Client: What is the target?

Consultant: It is an iron-only hydrogenase system regulator from Bacillota, possibly just one domain of it. The site spans helical surface and neighbouring loops, mixing charged side chains with a few nonpolar ones.

Client: Here is the target sequence: MKSSVISLVLDKRTEDAPDVQEVLTRNGCLIRVRLGVHDVKGCSDNGLIILVVEGDETEIQSFIDDLKQFPRVRVNHMDL

And here is the starting nanobody: EVQLVESGGGLVQAGGSLRLSCVASGIILSLGATAWYRQPPGNERDWVATIYKTKTQYADSVKGRFTVSRDNAKNTLYLQMNSLEPEDTATYYCWDGKKQIWGQGTLVTVSS

Backbone model:
């Protein structure tokens, strides 16, 4: 059992969010917390998603790798 | 053994066209995102185009000139490059997102 925080920055949110959401949905059992952050000055085409995930280390890594498939999505994570 | 092999690079005049191929073995390209990147001489590797499922996406610098496609039966990724410009000169790399692997690259030189 491993816990991690994952940050996703979507540089082209409206174009890429559907594909990112599909990956999140496929891995829903790992996700304990999901926070979405919107631009303070209105709805920009940038997006930030913060995830707290918990599960098997291999499953978490596979989830992170799936997210890294999107070139305009910047993925970072921190193990807890 | 997982491998991506690019081909089709070469010398072409400005305004010309070229088609790159990337044949995959040991991995099924249709299972994830697959992409073309390019590295201009002395510069960092830049994203060019991605195909994920049936959706295609392009860097602004190539949009309308380049077309990415994938033949799932041949497990091959293609890049059709039209209206080539000297700034398109680079080594072009095939990338598989599911396995996070790169091909060896194929050099494209566009002369003025």
């Amino acid at each position: 059992m491993k816990s991690s925080v994952i940050s996703l920055v979507l540089d082209k949110r409206t174009e890429d969010a559907p594909d990112v959401q599909e990956v999140l949905t496929r891995n829903g059992c790992l996700i304990r917390v999901r926070l979405g952050v919107h631009d303070v000055k209105g709805c920009s085409d940038n997006g930030l998603i913060i995830l707290v995930v918990e599960g098997d280390e291999t499953e978490i890594q596979s989830f992170i790798d799936d997210l890294k498939q999107f070139p305009r999505v910047r993925v970072n994570h921190m193990d807890l | 053994e997982v491998q991506l092999v690019e081909s089709g690079g070469g010398l072409v005049q400005a305004g010309g066209s070229l088609r790159l191929s990337c044949v995959a073995s040991g991995i099924i390209l249709s299972l994830g995102a697959t992409a073309w990147y390019r590295q201009p001489p002395g510069n960092e590797r830049d994203w060019v185009a991605t195909i994920y499922k049936t959706k295609t996406q392009y860097a602004d610098s190539v949009k309308g000139r380049f077309t990415v496609s994938r033949d799932n039966a041949k497990n091959t990724l293609y890049l059709q490059m039209n209206s080539l410009e000297p700034e398109d000169t680079a080594t072009y790399y095939c990338w598989d997102g599911k396995k996070q692997i790169w091909g060896q690259g194929t050099l494209v030189t566009v002369s003025s």

Consultant: Numbering runs sequentially along each chain, with no antibody scheme. All structures and binding outcomes here are computed, not measured. Each trial is compared with the parent, the best design so far.

Client: What does Q57K do in the binder's CDR2?

Consultant: It is predicted to bind better and becomes the parent. Gln57 hydrogen-bonds to the target's Asp16. Lysine forms salt bridges with Asp16 and Asp19 and takes over the bond to Glu15's backbone from the binder's Lys55. Positive charge probably suits this acidic patch, despite the target's Arg72 nearby.

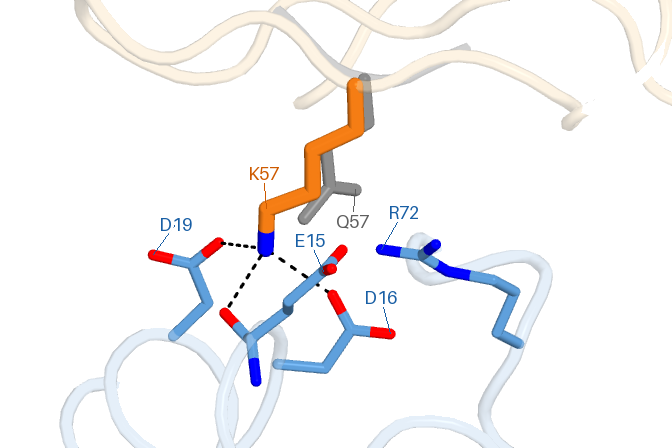
Q57K, with the old side chain gray, the new one orange and the target's Glu15, Asp16, Asp19 and Arg72 blue. Dashes in these pictures mark polar contacts in a single prediction; only those that persist from model to model count as bonds in the text.

Client: And Y52L with K57D, both in CDR2?

Consultant: That is a far poorer predicted binder, with no reliable pose. The parent's Tyr52 lies against the target's Asp19 and Phe70 and hydrogen-bonds to Glu22. Leucine lacks its ring and hydroxyl, while aspartate would bring negative charge to an acidic patch. Either could be responsible.

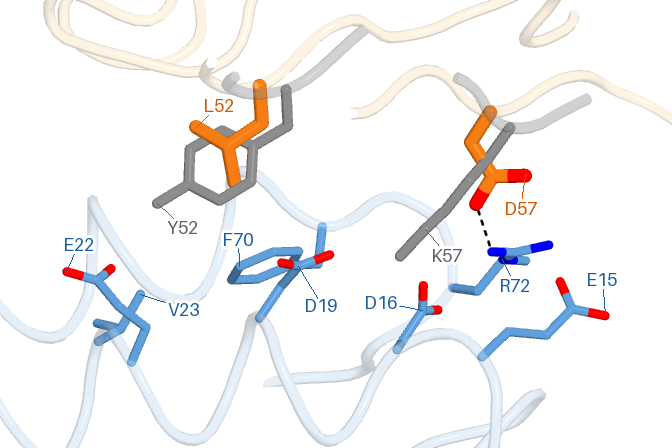
Y52L and K57D with the target's Glu15, Asp16, Asp19, Glu22, Phe70 and Arg72.

Client: What about G32P in CDR1 with K55Y?

Consultant: The pair is predicted to bind far worse, and its placement is uncertain. The binder's Gly32 only grazes the target's Gln69, but proline could distort the loop. Tyrosine also cannot reproduce Lys55's salt bridge to the target's Asp19. The effects cannot be separated.

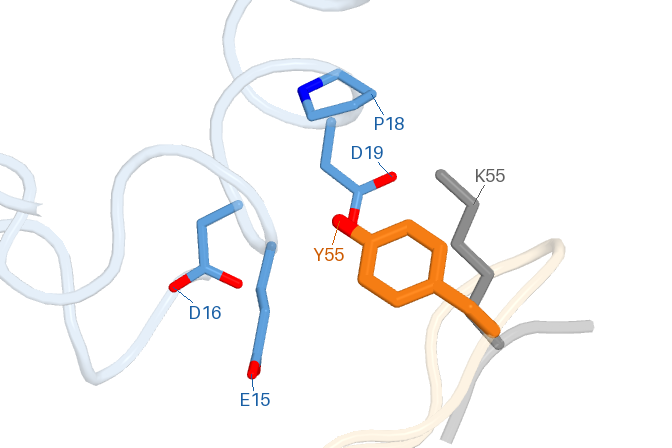
K55Y, laid onto the earlier design's pose, with the target's Glu15, Asp16, Pro18 and Asp19.

Client: How does G32A with K57G fare?

Consultant: It is predicted to bind far worse. Ala32 still just brushes the target's Gln69, while Gly57 keeps none of lysine's contacts. The binder's Lys55 regains Glu15's backbone, but Lys53 and Lys98 lose their salt bridges to the target's Glu22 and Asp66. Lost charge pairing is a plausible cause, though alanine may contribute.

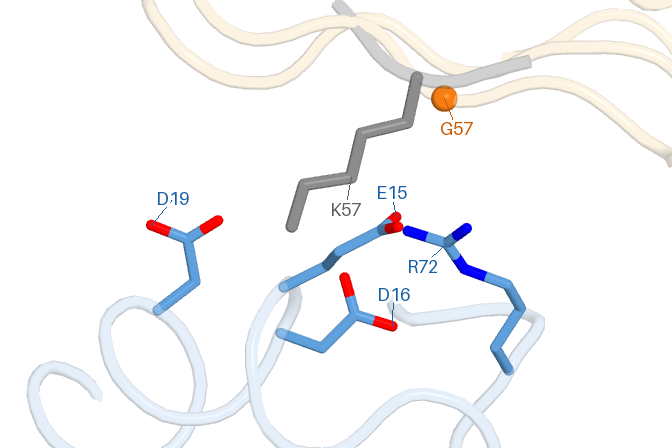
K57G with the target's Glu15, Asp16, Asp19 and Arg72.

Client: And G32Q alone?

Consultant: This is a poorer predicted binder. Glutamine makes no more of the target's Gln69 than glycine does, and the binder's Gln100 loses a hydrogen bond to the backbone of the target's Asp65. Glycine may permit a useful loop shape, but the local contacts don't settle it.

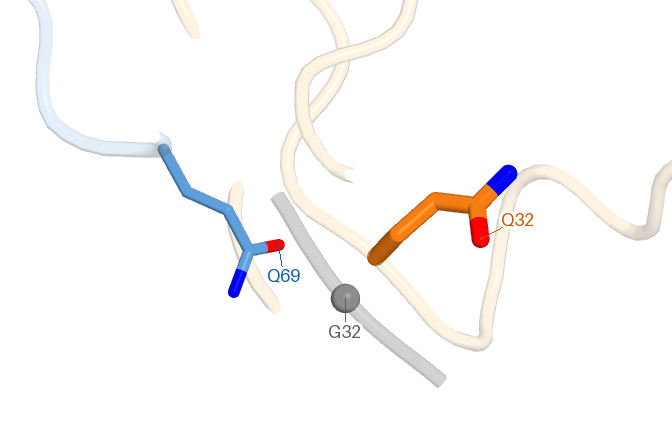
G32Q beside the target's Gln69.

Client: What happens with T50V in CDR2?

Consultant: It is predicted to bind about as well, so the parent stays. Threonine hardly reaches the target's Pro71, whereas valine rests against it. That nonpolar match apparently adds too little to matter.

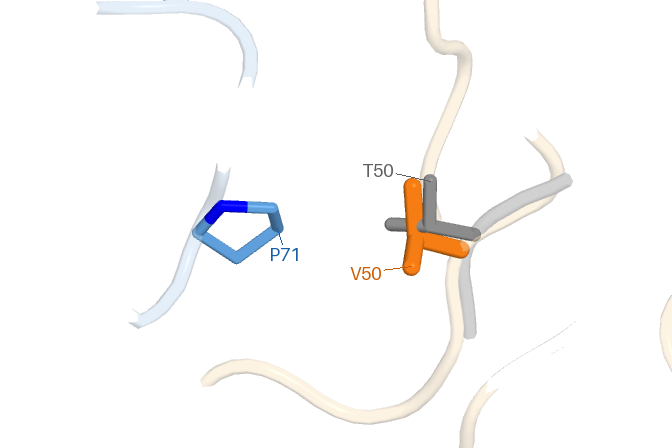
T50V beside the target's Pro71.

Client: And K53R in the same loop?

Consultant: Predicted binding is essentially unchanged, and lysine stays. Both side chains form a salt bridge with the target's Glu22. Arginine also approaches the target's positively charged Arg26, which may offset any benefit.

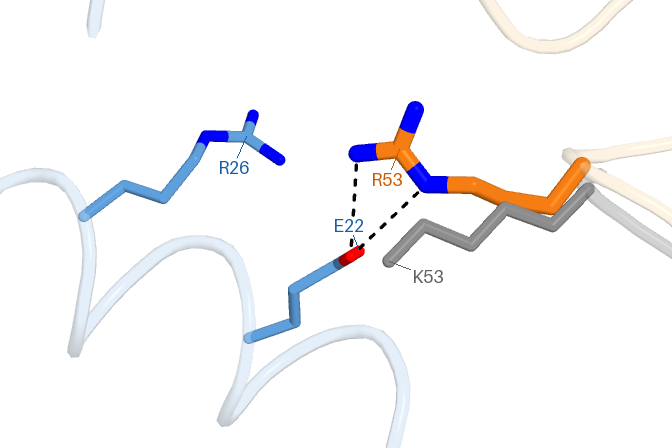
K53R with the target's Glu22 and Arg26.

Client: What about K55R with K57H?

Consultant: This is a better predicted binder and the new parent. Arg55 keeps the salt bridge to the target's Asp19 and adds packing against Pro18. His57 gives up lysine's salt bridges and backbone bond, but leans on Glu15, hydrogen-bonds to Asp19 and avoids the like-charge encounter with Arg72.

Elsewhere, the binder's Ala33, Tyr52 and Lys53 gain contacts with the target's Phe70, Arg26 and Glu22, respectively. A closer fit may outweigh the lost charge, though this trial cannot divide the credit.

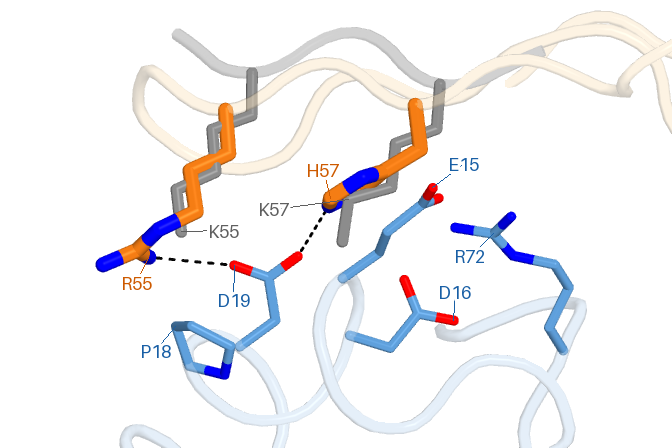
K55R and K57H with the target's Glu15, Asp16, Pro18, Asp19 and Arg72.

Client: What does G97N do in CDR3?

Consultant: It is predicted to bind far worse. Asparagine presses against the target's Gln69, which glycine only skims, but the binder's Trp95 loses that same partner and Ala33 leaves the target's Phe70. The added side chain seems to displace more useful packing.

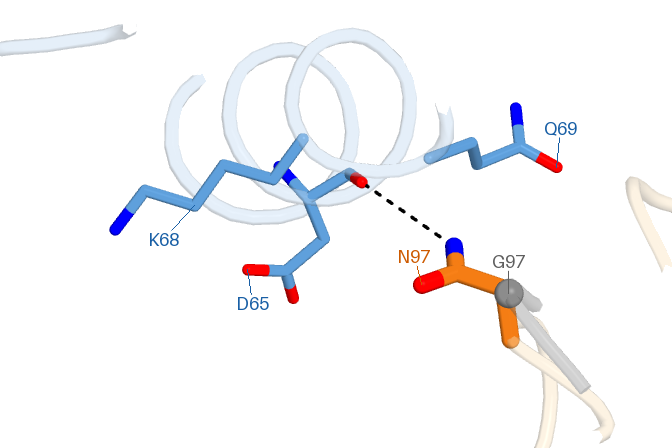
G97N with the target's Asp65, Lys68 and Gln69.

Client: And Q100K, also in CDR3?

Consultant: The variant is predicted to bind better and is carried forward. In the parent, Gln100 makes only faint contact with the target's Asp65 and Lys68. Lysine hydrogen-bonds to Asp65's backbone and lies along Lys68, while the binder's Tyr52 gains packing on the target's Glu22. Lysine's reach probably helps, since it forms no salt bridge here.

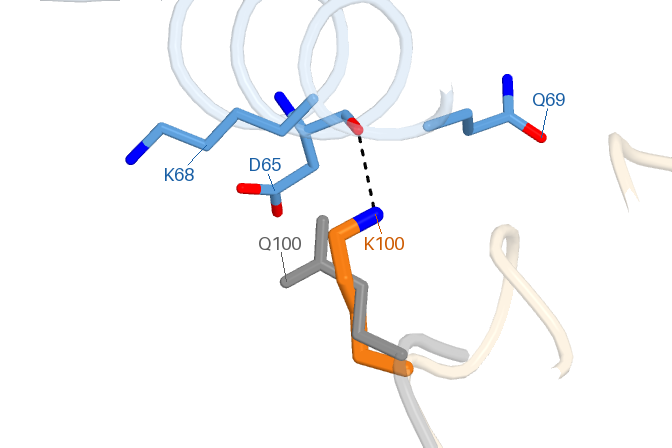
Q100K with the target's Asp65, Lys68 and Gln69.

Client: How about G32S with Y52R?

Consultant: Together they make a far poorer predicted binder. Arg52 still touches the target's Asp19 and Phe70, but loses Glu22 and replaces a hydrogen bond to Arg26 with like-charge proximity. Ser32 has no stable contact, and the binder's Ala33 lets go of the target's Gln69. New CDR3 contacts evidently don't compensate, and either mutation could be at fault.

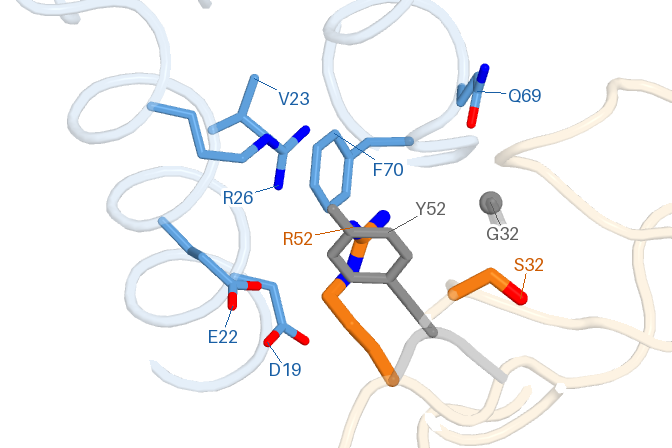
G32S and Y52R with the target's Asp19, Glu22, Arg26, Gln69 and Phe70.

Client: And Y52F by itself?

Consultant: It is predicted to bind much like the parent, which is retained. Phenylalanine loses the hydrogen bonds to the target's Glu22 and Arg26 but still covers Asp19, Glu22 and Phe70. That suggests the ring matters more than the hydroxyl.

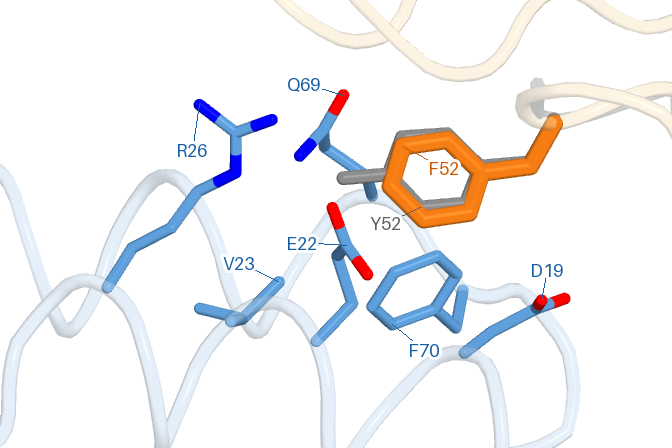
Y52F with the target's Asp19, Glu22, Arg26 and Phe70.

Client: What about A33T in CDR1?

Consultant: This one is predicted to bind worse. Threonine keeps alanine's backbone bond and packing with the target's Gln69 and adds another hydrogen bond there, but loses Phe70. The binder's His57 also swaps its bond to the target's Asp19 for one to Glu15's backbone. The branched side chain may shift a snug fit.

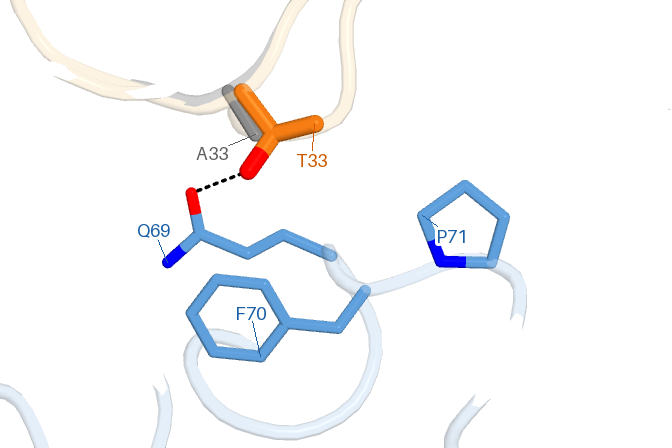
A33T with the target's Gln69, Phe70 and Pro71.

Client: What does H57Y do?

Consultant: It gives a far poorer predicted binder. Tyrosine retains the hydrogen bond to the target's Asp19 but rests on Asp16 instead of Glu15. The binder's Tyr52 stops packing on Glu22, and its Lys63 nears the target's Arg72, a like charge. The larger ring may fit badly, though these changes only partly explain such a drop.

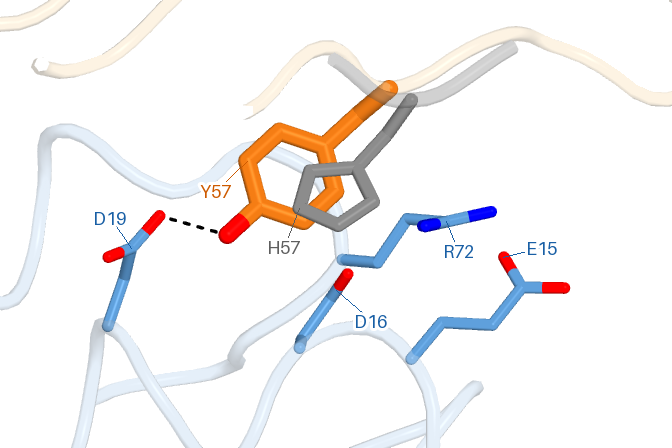
H57Y with the target's Glu15, Asp16, Asp19 and Arg72.

Client: And K98R in CDR3?

Consultant: It is neither a better nor a poorer predicted binder, so lysine stays. Arginine gives up the salt bridge to the target's Asp66 and merely brushes Gln69, and the binder's Tyr52 loses its bond to Glu22. Neither interaction seems essential.

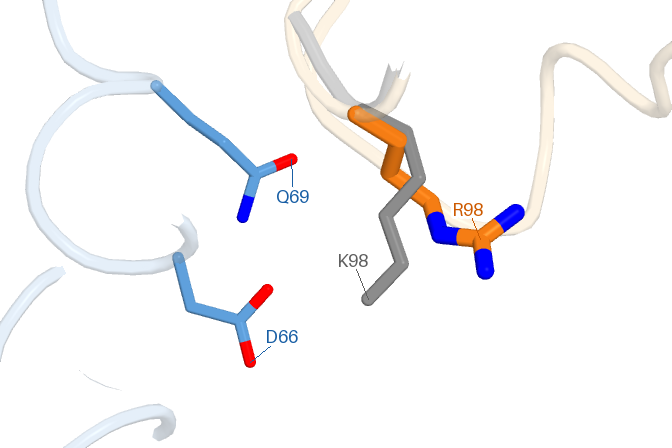
K98R with the target's Asp66 and Gln69.

Client: How does H57Y fare alongside W95T?

Consultant: The combination is predicted to bind far worse. Tyr57 again moves from the target's Glu15 to Asp16, also resting on Asp19. In CDR3, Thr95 loses tryptophan's packing on the target's Gln69, and Lys100 loses its bond to Asp65's backbone. Since H57Y alone is very costly, W95T's share is unclear.

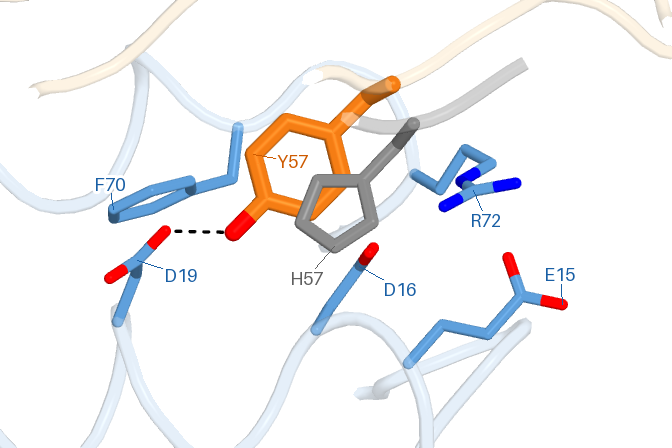
H57Y with the target's Glu15, Asp16, Asp19, Phe70 and Arg72.

Client: What about R55K?

Consultant: Restoring lysine makes a poorer predicted binder. The salt bridge to the target's Asp19 survives, but arginine's packing on Pro18 and Asp19 disappears. This isolates a benefit of Arg55, probably from its broad, flat tip adding surface contact to charge.

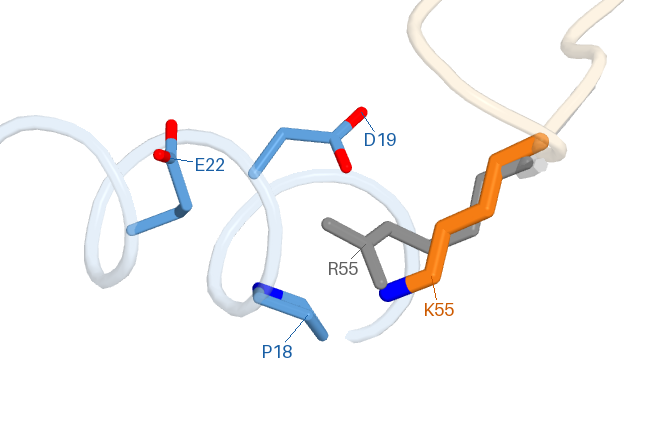
R55K with the target's Pro18, Asp19 and Glu22.

Client: And Y58F in CDR2?

Consultant: It is predicted to bind about equally, and the parent stands. Either ring only grazes the target's Arg72, so the hydroxyl appears to have little role.

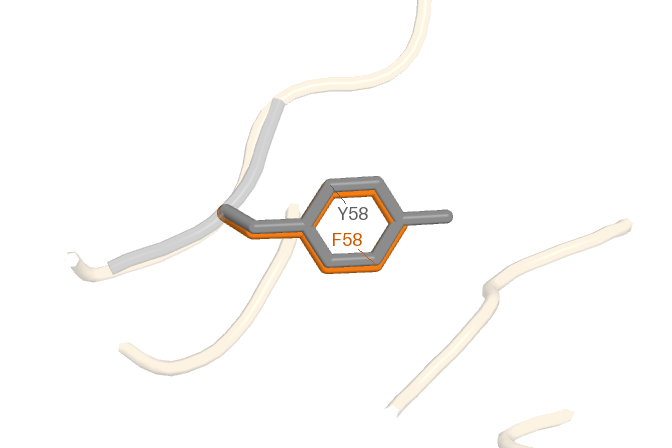
Y58F, with no target residue close enough to be drawn.

Client: What happens with Y52P and G97D?

Consultant: That variant is predicted to bind far worse and has no dependable pose. Proline removes the ring that covers the target's Asp19, Glu22 and Phe70. Aspartate adds bulk beside the target's Gln69, where asparagine already fares badly. Both are plausible causes.

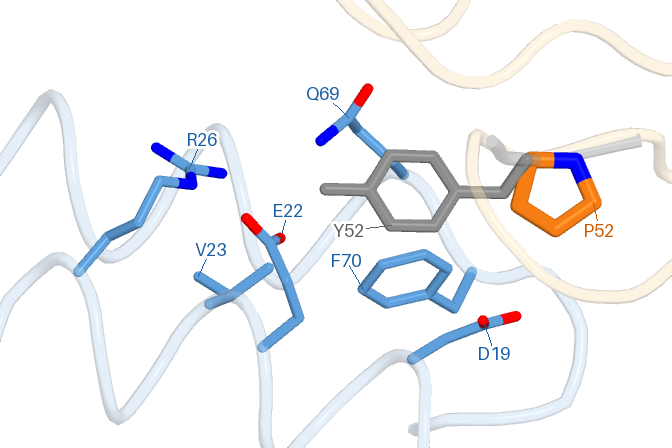
Y52P, laid onto the earlier design's pose, with the target's Asp19, Glu22, Arg26, Gln69 and Phe70.

Client: Which design comes out best overall?

Consultant: The one carrying K55R, Q57H and Q100K. It is predicted to bind far better than the start, although its modelled interface is only moderately confident.

Its sequence is: EVQLVESGGGLVQAGGSLRLSCVASGIILSLGATAWYRQPPGNERDWVATIYKTRTHYADSVKGRFTVSRDNAKNTLYLQMNSLEPEDTATYYCWDGKKKIWGQGTLVTVSS

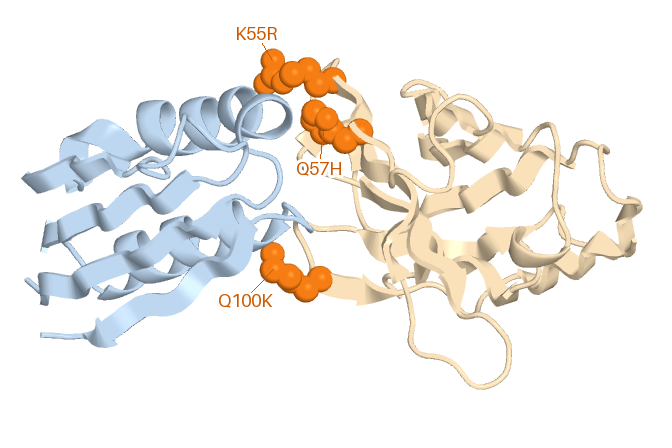
The final complex, with the target pale blue, the binder pale orange and side chains that differ from the start as orange spheres.

Client: So what does this target want from a binder?

Consultant: The predictions favor close packing combined with polar contacts around the target's Glu15, Pro18 and Asp19. On the binder, that means arginine at 55 and histidine at 57, with an aromatic ring at 52 against the target's Phe70.

Near the target's Gln69, they favor small binder residues, Gly32, Ala33 and Gly97, with Trp95 packing alongside. The binder's Lys100 reaches the target's Asp65 backbone and Lys68. In the framework, Trp47 covers the target's Pro71 and Arg72, while Asp60 and Lys63 pair with its Lys12 and Glu15, though no trial tests these positions.

Conservative swaps at binder positions 50, 53, 58 and 98 make little predicted difference. The predictions argue against enlarging 32, 33 or 97, against tyrosine at 57 and, less certainly, against losing the ring at 52 or putting an acid at 57. An added contact is a poor trade when it displaces packing nearby.